The target is a Uma2 family endonuclease from Nocardia amikacinitolerans.

Target sequence: MMVETDVDVRLSDVPLSLRRPDVVVYRCLDDDSKLYADDSVLVVEIVSPDSSHHTDTVEKKAAYAVAGIPVYLIVFLTEAGDGIGQIEEYRLSEGRYHLVGLHTRRLTLDVPIPVDIAFGDLTTA

Starting minibinder: MKIKQKISKNLSLSANLPKKGKATVEIETKDKKITYEFPASKKDSASAVLAIALYAKLVMKQKGIKKRIKIKIKN

Backbone model:
Amino acid sequence: MMVETDVDVRLSDVPLSLRRPDVVVYRCLDDDSKLYADDSVLVVEIVSPDSSHHTDTVEKKAAYAVAGIPVYLIVFLTEAGDGIGQIEEYRLSEGRYHLVGLHTRRLTLDVPIPVDIAFGDLTTA
Amino acid sequence: MKIKQKISKNLSLSANLPKKGKATVEIETKDKKITYEFPASKKDSASAVLAIALYAKLVMKQKGIKKRIKIKIKN
């Protein structure tokens, strides 16, 4: 498995559709391979509290669901922007994302990979 | 497994992820050093790598750093 920030994920070839999630978890690829949605198991988008110009999360959520990415996390920062305030966990089922978790102090996942992360460990203060 | 990456002059990360025993991850900024310690396992290695990526993104967004991080999760 690979974890990468700010890399293009190809959602379709025709028409060409690319998105650049804040973080993506994907299977290991050969050198020079393009990263496709089919290679991806988890995408993360980080939404800052003071951005009125951030990309529409509804559009991204729909695009990732159509592309078949199994798990999508929306990370909401604290009001001060110095840490994680909450994480919404969406899982793909029958072509749509369903909210399956609202994480407020700790992220725990068993799918697609086992994760246990305390938000308090990730403050930038 | 050992990871060492200087992302910018004010952001670096290092990790020692053995197959068993104690794993460590260190993320150092100009102002702060964060150390994770946890029992080694494949699950905890994935947590550590994802935590590194999330924290680095938080720091990079705050400081206007436009760098990419790529980390392989090994068994």

All structures and binding outcomes here are computed predictions, not measurements.

The first step applies Ala53Ile/Val59Ser/Arg68Lys/Lys70Asn to the binder. Helix residues Ala53 and Val59 meet target Val23 and, faintly, Thr124, while Arg68 and Lys70 lie along target Met2, Glu4 and Asp6. The edits greatly weaken predicted binding. No reliable complex emerges, so the cause is unclear.

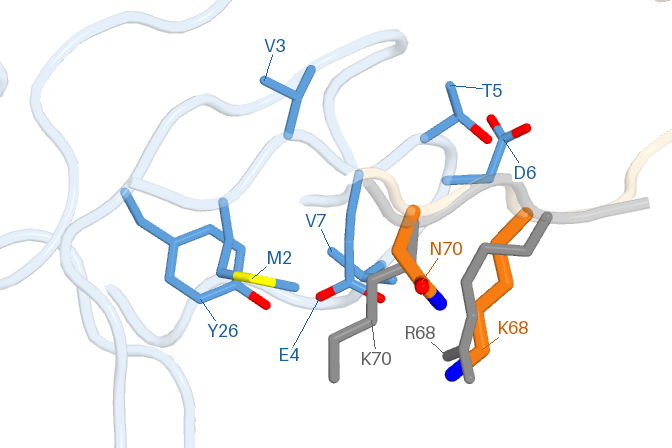
Arg68Lys/Lys70Asn near target Met2, Glu4 and Asp6, with old side chains gray, new ones orange and target residues blue. Only one of the repeated predictions is pictured each time, with dashes for its possible hydrogen bonds; only those that persist from model to model count as bonds in the text.

Next is Tyr36Arg/Val49Trp/Leu54Phe/Ile69Phe, whose original residues touch target Asp121, Val3, Leu122 and Thr5, respectively. Swapped into the current lead, still the starting design, they hardly alter modelled binding and are dropped. Phe54 adds target Val23, Val44 and Ile117, but Trp49 only grazes Val3 and Phe69 loses backbone pairing with Thr5, so gains and losses may cancel.

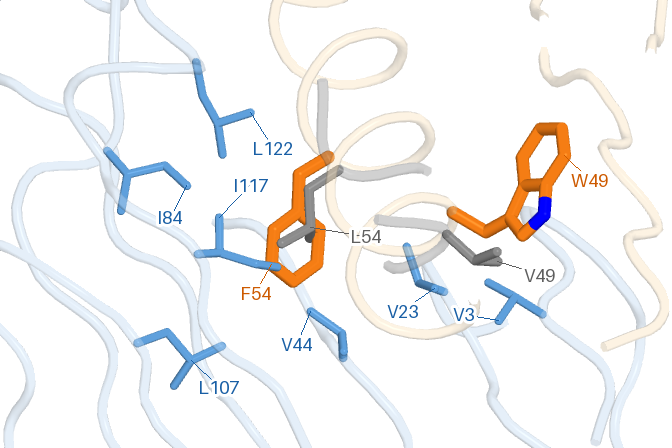
Leu54Phe/Val49Trp with target Val3, Val23, Val44 and Leu122.

In Lys32Leu/Lys43Val/Val59Leu/Lys61Phe, loop residue Lys32 has no steady partner, while the helix positions meet target Pro114, Thr124 (lightly) and Ile46. Against the current lead, this set likely loses on computed binding. Leu59 settles against target Thr124, but Val43 and Phe61 disengage, suggesting that the helix lysines suit their sites better.

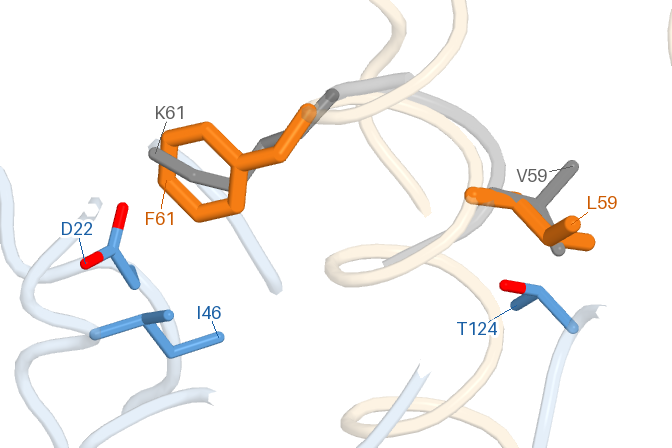
Lys61Phe/Val59Leu with target Asp22, Ile46 and Thr124.

Gln5Ile/Ser8Asp/Ala46Leu/Tyr55Asn alters two noncontacting strand residues, plus Ala46, which brushes target Ile113 and Pro114, and Tyr55, which rests on target Leu122 and Thr124. The variant is predicted to bind about the same and is not kept. Leu46 gains firmer contact with target Pro114, perhaps offsetting the loss of Thr124 by binder Asn55 and Gln62.

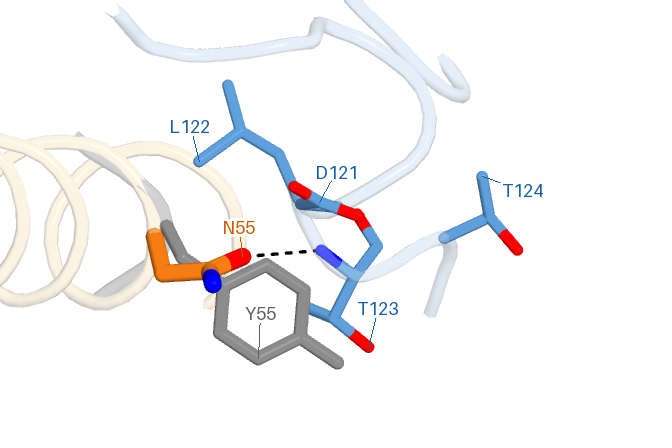
Tyr55Asn beside target Leu122 and Thr124.

The next step is Ile34Lys/Tyr36Ile/Leu58Ile/Ile69Leu. Ile34 has no steady contact, and the others touch target Asp121, Leu77 and Thr5, respectively. Introducing these edits increases predicted affinity, making this the current lead. Strand residue Lys34 hydrogen-bonds to the backbone of target Asp121, which Ile36 still touches. Ile58 adds target Gly83 and Ile84, Leu69 nestles against target Thr5, and binder Lys32 bonds to the target's C-terminal backbone. Any of these could contribute.

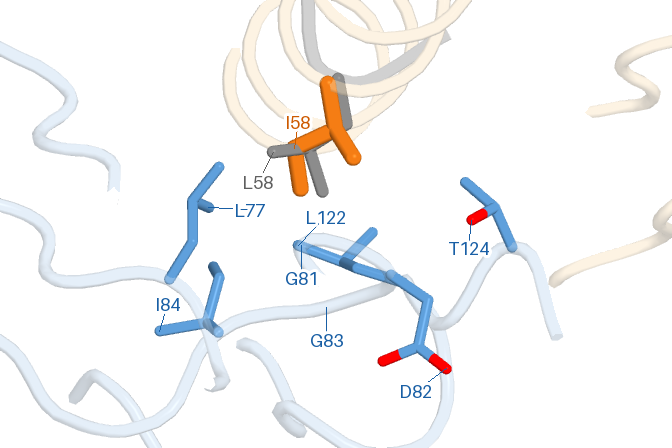
Leu58Ile with target Leu77, Gly83 and Ile84.

Lys34Glu/Ala46Phe/Tyr55Glu/Leu69Ile changes the partners of target Asp121, Ile113, Leu122 with Thr124, and Thr5. Its affinity is estimated to be lower than the current lead's. Phe46 reaches target Met1, Val25 and Val115 as well, but Glu34 releases target Asp121 and Glu55 releases Thr124. Negative charge probably suits the target's acidic C-terminal end poorly.

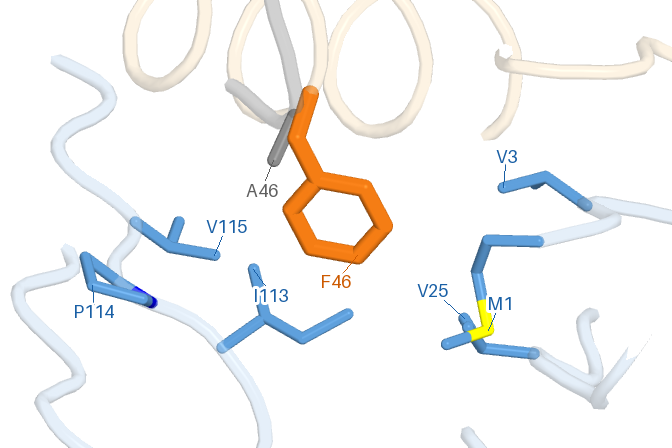
Ala46Phe among target Met1, Val25, Ile113 and Val115.

Ala46Leu/Tyr55Phe/Leu69Met/Ile71Val edits helix residues touching target Ile113, Leu122 and Thr124, and strand residues paired with target Thr5 and Val3. It weakens modelled binding. The pairing survives, and Leu46 and Phe55 broaden their contacts, but Met69 no longer nestles against target Thr5 and binder Lys32 loses its C-terminal hydrogen bonds. More hydrophobic contact apparently does not compensate.

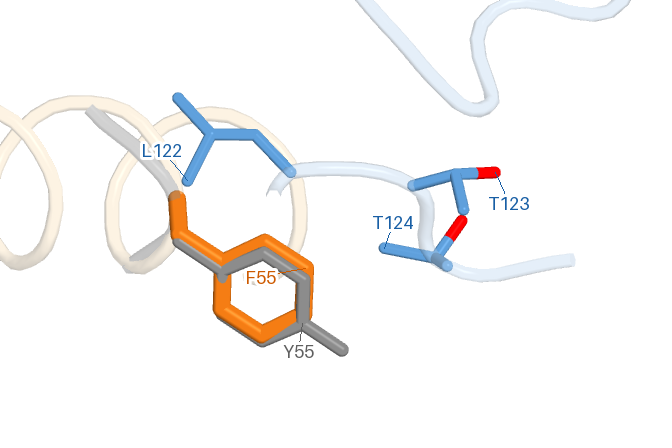
Tyr55Phe beside target Leu122, Thr123 and Thr124.

Ile58Leu/Arg68Ser reverts the helix residue facing target Leu77, Gly83 and Ile84, and removes a loop arginine bonded to the backbone of target Asp6. Swapped into the current lead, the pair leaves predicted binding about level and is not retained. Leu58 keeps only target Leu77, hinting that Ile58 alone does not explain the earlier gain. Ser68 gives up the hydrogen bond but may relieve repulsion from target Arg20.

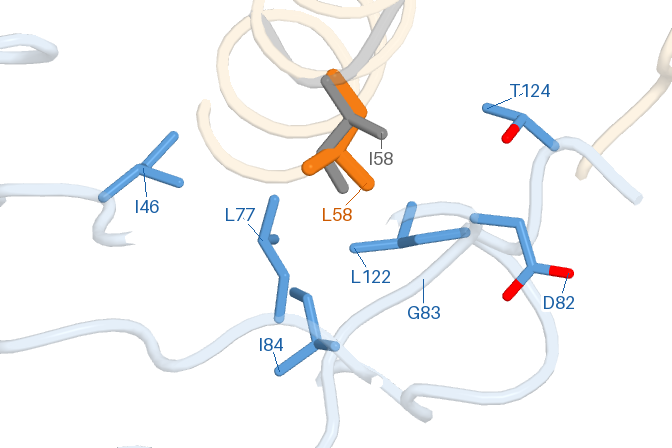
Ile58Leu with target Leu77, Gly83 and Ile84.

Ile36Asn/Ala51Glu/Leu54Glu/Ile71Lys replaces residues meeting target Asp121, Ile117, Leu122 and Val3. Against the current lead, it likely loses heavily on computed binding. The binder adopts a different pose, with none of the new residues in steady contact. Burying charges against a hydrophobic surface is probably too costly.

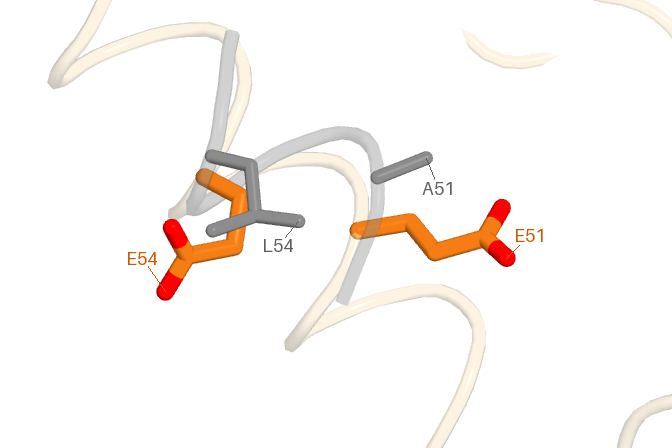
Leu54Glu/Ala51Glu, with the old binder laid onto the new pose and no target residue near enough to draw.

In Lys34Ile/Ser41Gly/Ala51Gln/Ile58Phe, Ser41 is a noncontacting loop residue, and the others meet target Asp121, Ile117 and the Leu77 patch. Relative to the current lead, the variant is expected to bind worse. Ile34 loses the bond to target Asp121, Phe58 spreads across target Gly81 to Gly83, and the pose shifts, separating binder Leu54 from target Leu122. Bulk at 51 or 58 may displace the helix.

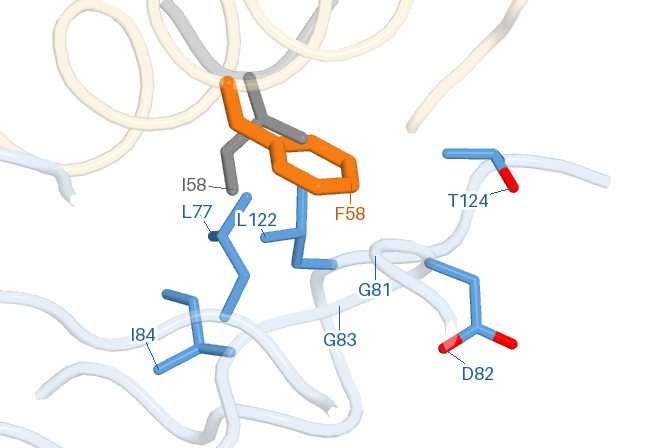
Ile58Phe with target Leu77, Gly81, Asp82, Gly83 and Leu122.

Ser8Ala/Asp31Asn/Ser41Gly/Lys70Arg alters three noncontacting positions and strand residue Lys70, which lies against target Met2 and Glu4. Introducing it increases predicted affinity, and it becomes the current lead. Arg70 forms a salt bridge with target Glu4, while binder Lys43 gains one with target Asp110 and a hydrogen bond to the Leu109 backbone. Better charge pairing is a plausible cause, though no edit is isolated.

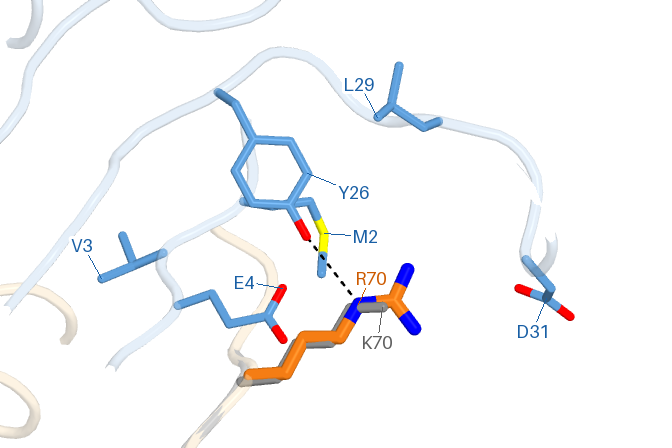
Lys70Arg near target Met2, Glu4 and Tyr26.

Leu50Phe/Ala51Gln enlarges helix neighbors that together cover target Val115 and Ile117. Its affinity is estimated to be far lower than the current lead's. Phe50 reaches target Val23, Val25, Leu42 and Val44 but leaves Ile117, and binder Lys43 loses its hold on the target's Asp110 region. The larger pair probably keeps the helix from seating as before.

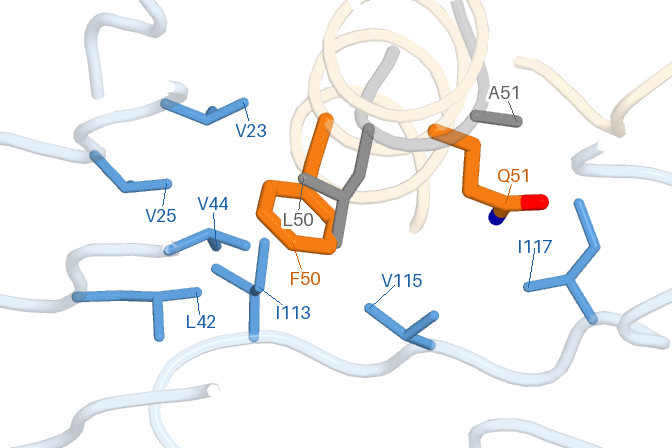
Leu50Phe/Ala51Gln among target Val23, Val44, Val115 and Ile117.

Ile27Val/Ala51Glu changes a strand residue grazing target Asp121 and the alanine against target Ile117. It sharply weakens modelled binding. Val27 makes no steady contact, while Glu51 sits against target Ile117 and Leu122, close to Asp121. Charge burial and repulsion are likely explanations.

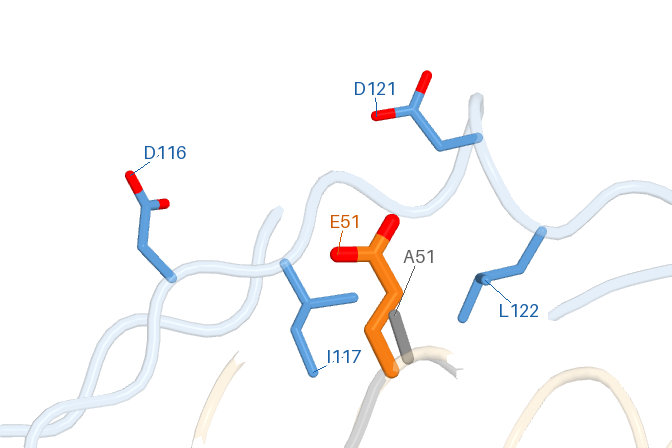
Ala51Glu with target Ile117, Asp121 and Leu122.

Lys57Tyr/Lys61Glu replaces helix lysines that both touch target Ile46 and form salt bridges with Asp22, with Lys57 also bridging to target Asp6. Swapped into the current lead, the pair severely impairs predicted binding. Tyr57 hydrogen-bonds to target Asp22, but Glu61 disengages and the salt bridges vanish. This acidic patch appears to need positive partners.

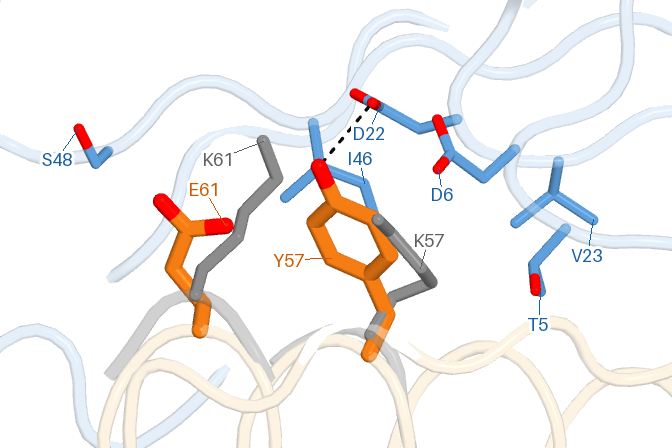
Lys57Tyr/Lys61Glu facing target Asp6, Asp22 and Ile46.

Gln5Ile/Glu37Ile changes two strand residues without steady target contacts. Against the current lead, it likely wins on computed binding and is carried forward. Neither isoleucine engages the target, and although binder Gln62 regains packing against target Thr124, the contacts explain little. Isoleucine's preference for strands might stabilize the fold.

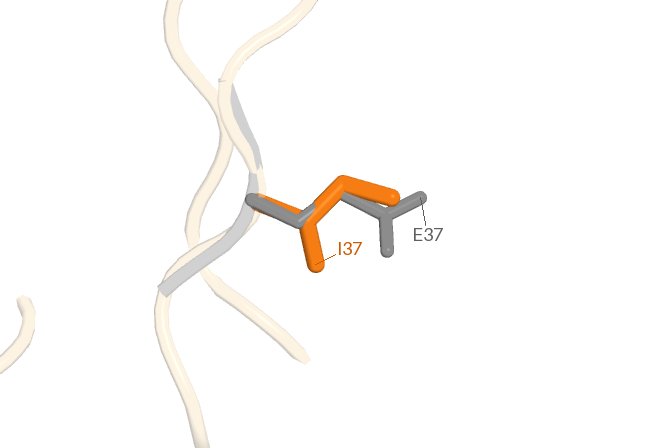
Glu37Ile, with no target residue near enough to draw.

Lys34His/Ile36His/Ser47Arg/Ile58Asn edits two partners of target Asp121, the serine bonded to the backbone of target Asp116, and the isoleucine against target Leu77, Ile84 and Thr124. Relative to the current lead, it is predicted to bind far worse. No dependable pose results, so crowding at 47 and lost hydrophobic contact at 58 remain guesses.

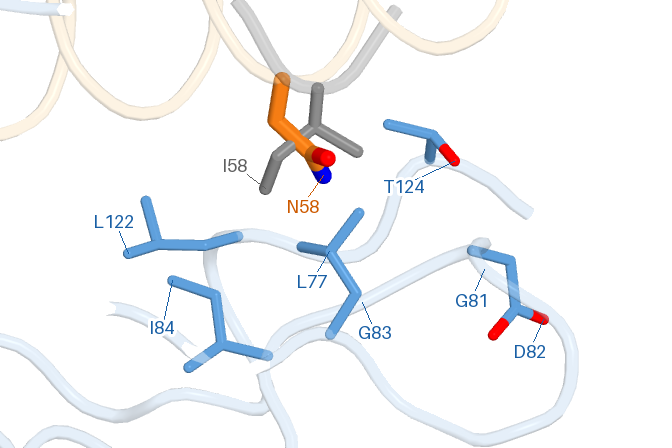
Ile58Asn near target Leu77, Ile84 and Thr124.

The best design carries Ile34Lys/Tyr36Ile/Leu58Ile/Ile69Leu, Ser8Ala/Asp31Asn/Ser41Gly/Lys70Arg and Gln5Ile/Glu37Ile. It has a confidently modelled interface and far better predicted binding than the start.

Final sequence: MKIKIKIAKNLSLSANLPKKGKATVEIETKNKKKTIIFPAGKKDSASAVLAIALYAKIVMKQKGIKKRLRIKIKN

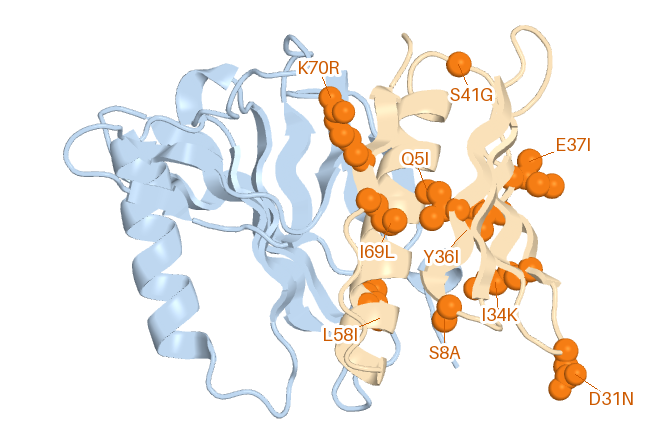
The final complex, with the target pale blue, the binder pale orange and changed side chains as orange spheres.

The predictions favor a binder helix that sets Leu50, Ala51, Leu54 and an aliphatic residue at 58 against target Val115, Ile117, Leu122 and Leu77, with Tyr55 on target Leu122 and Thr124. Binder residues 69 to 73 supply a strand that pairs with target Met1 to Thr5. Positive side chains are favored around this core: Lys57 and Lys61 at the target's Asp6 and Asp22 patch, Lys43 at target Asp110, Lys34 at target Asp121 and Arg70 beside target Glu4. Because edits come in groups, these preferences are inferences. The predictions argue against enlarging Ala51, putting charge on the helix's hydrophobic face, replacing those lysines, and adding bulk at the expense of existing hydrogen bonds and salt bridges.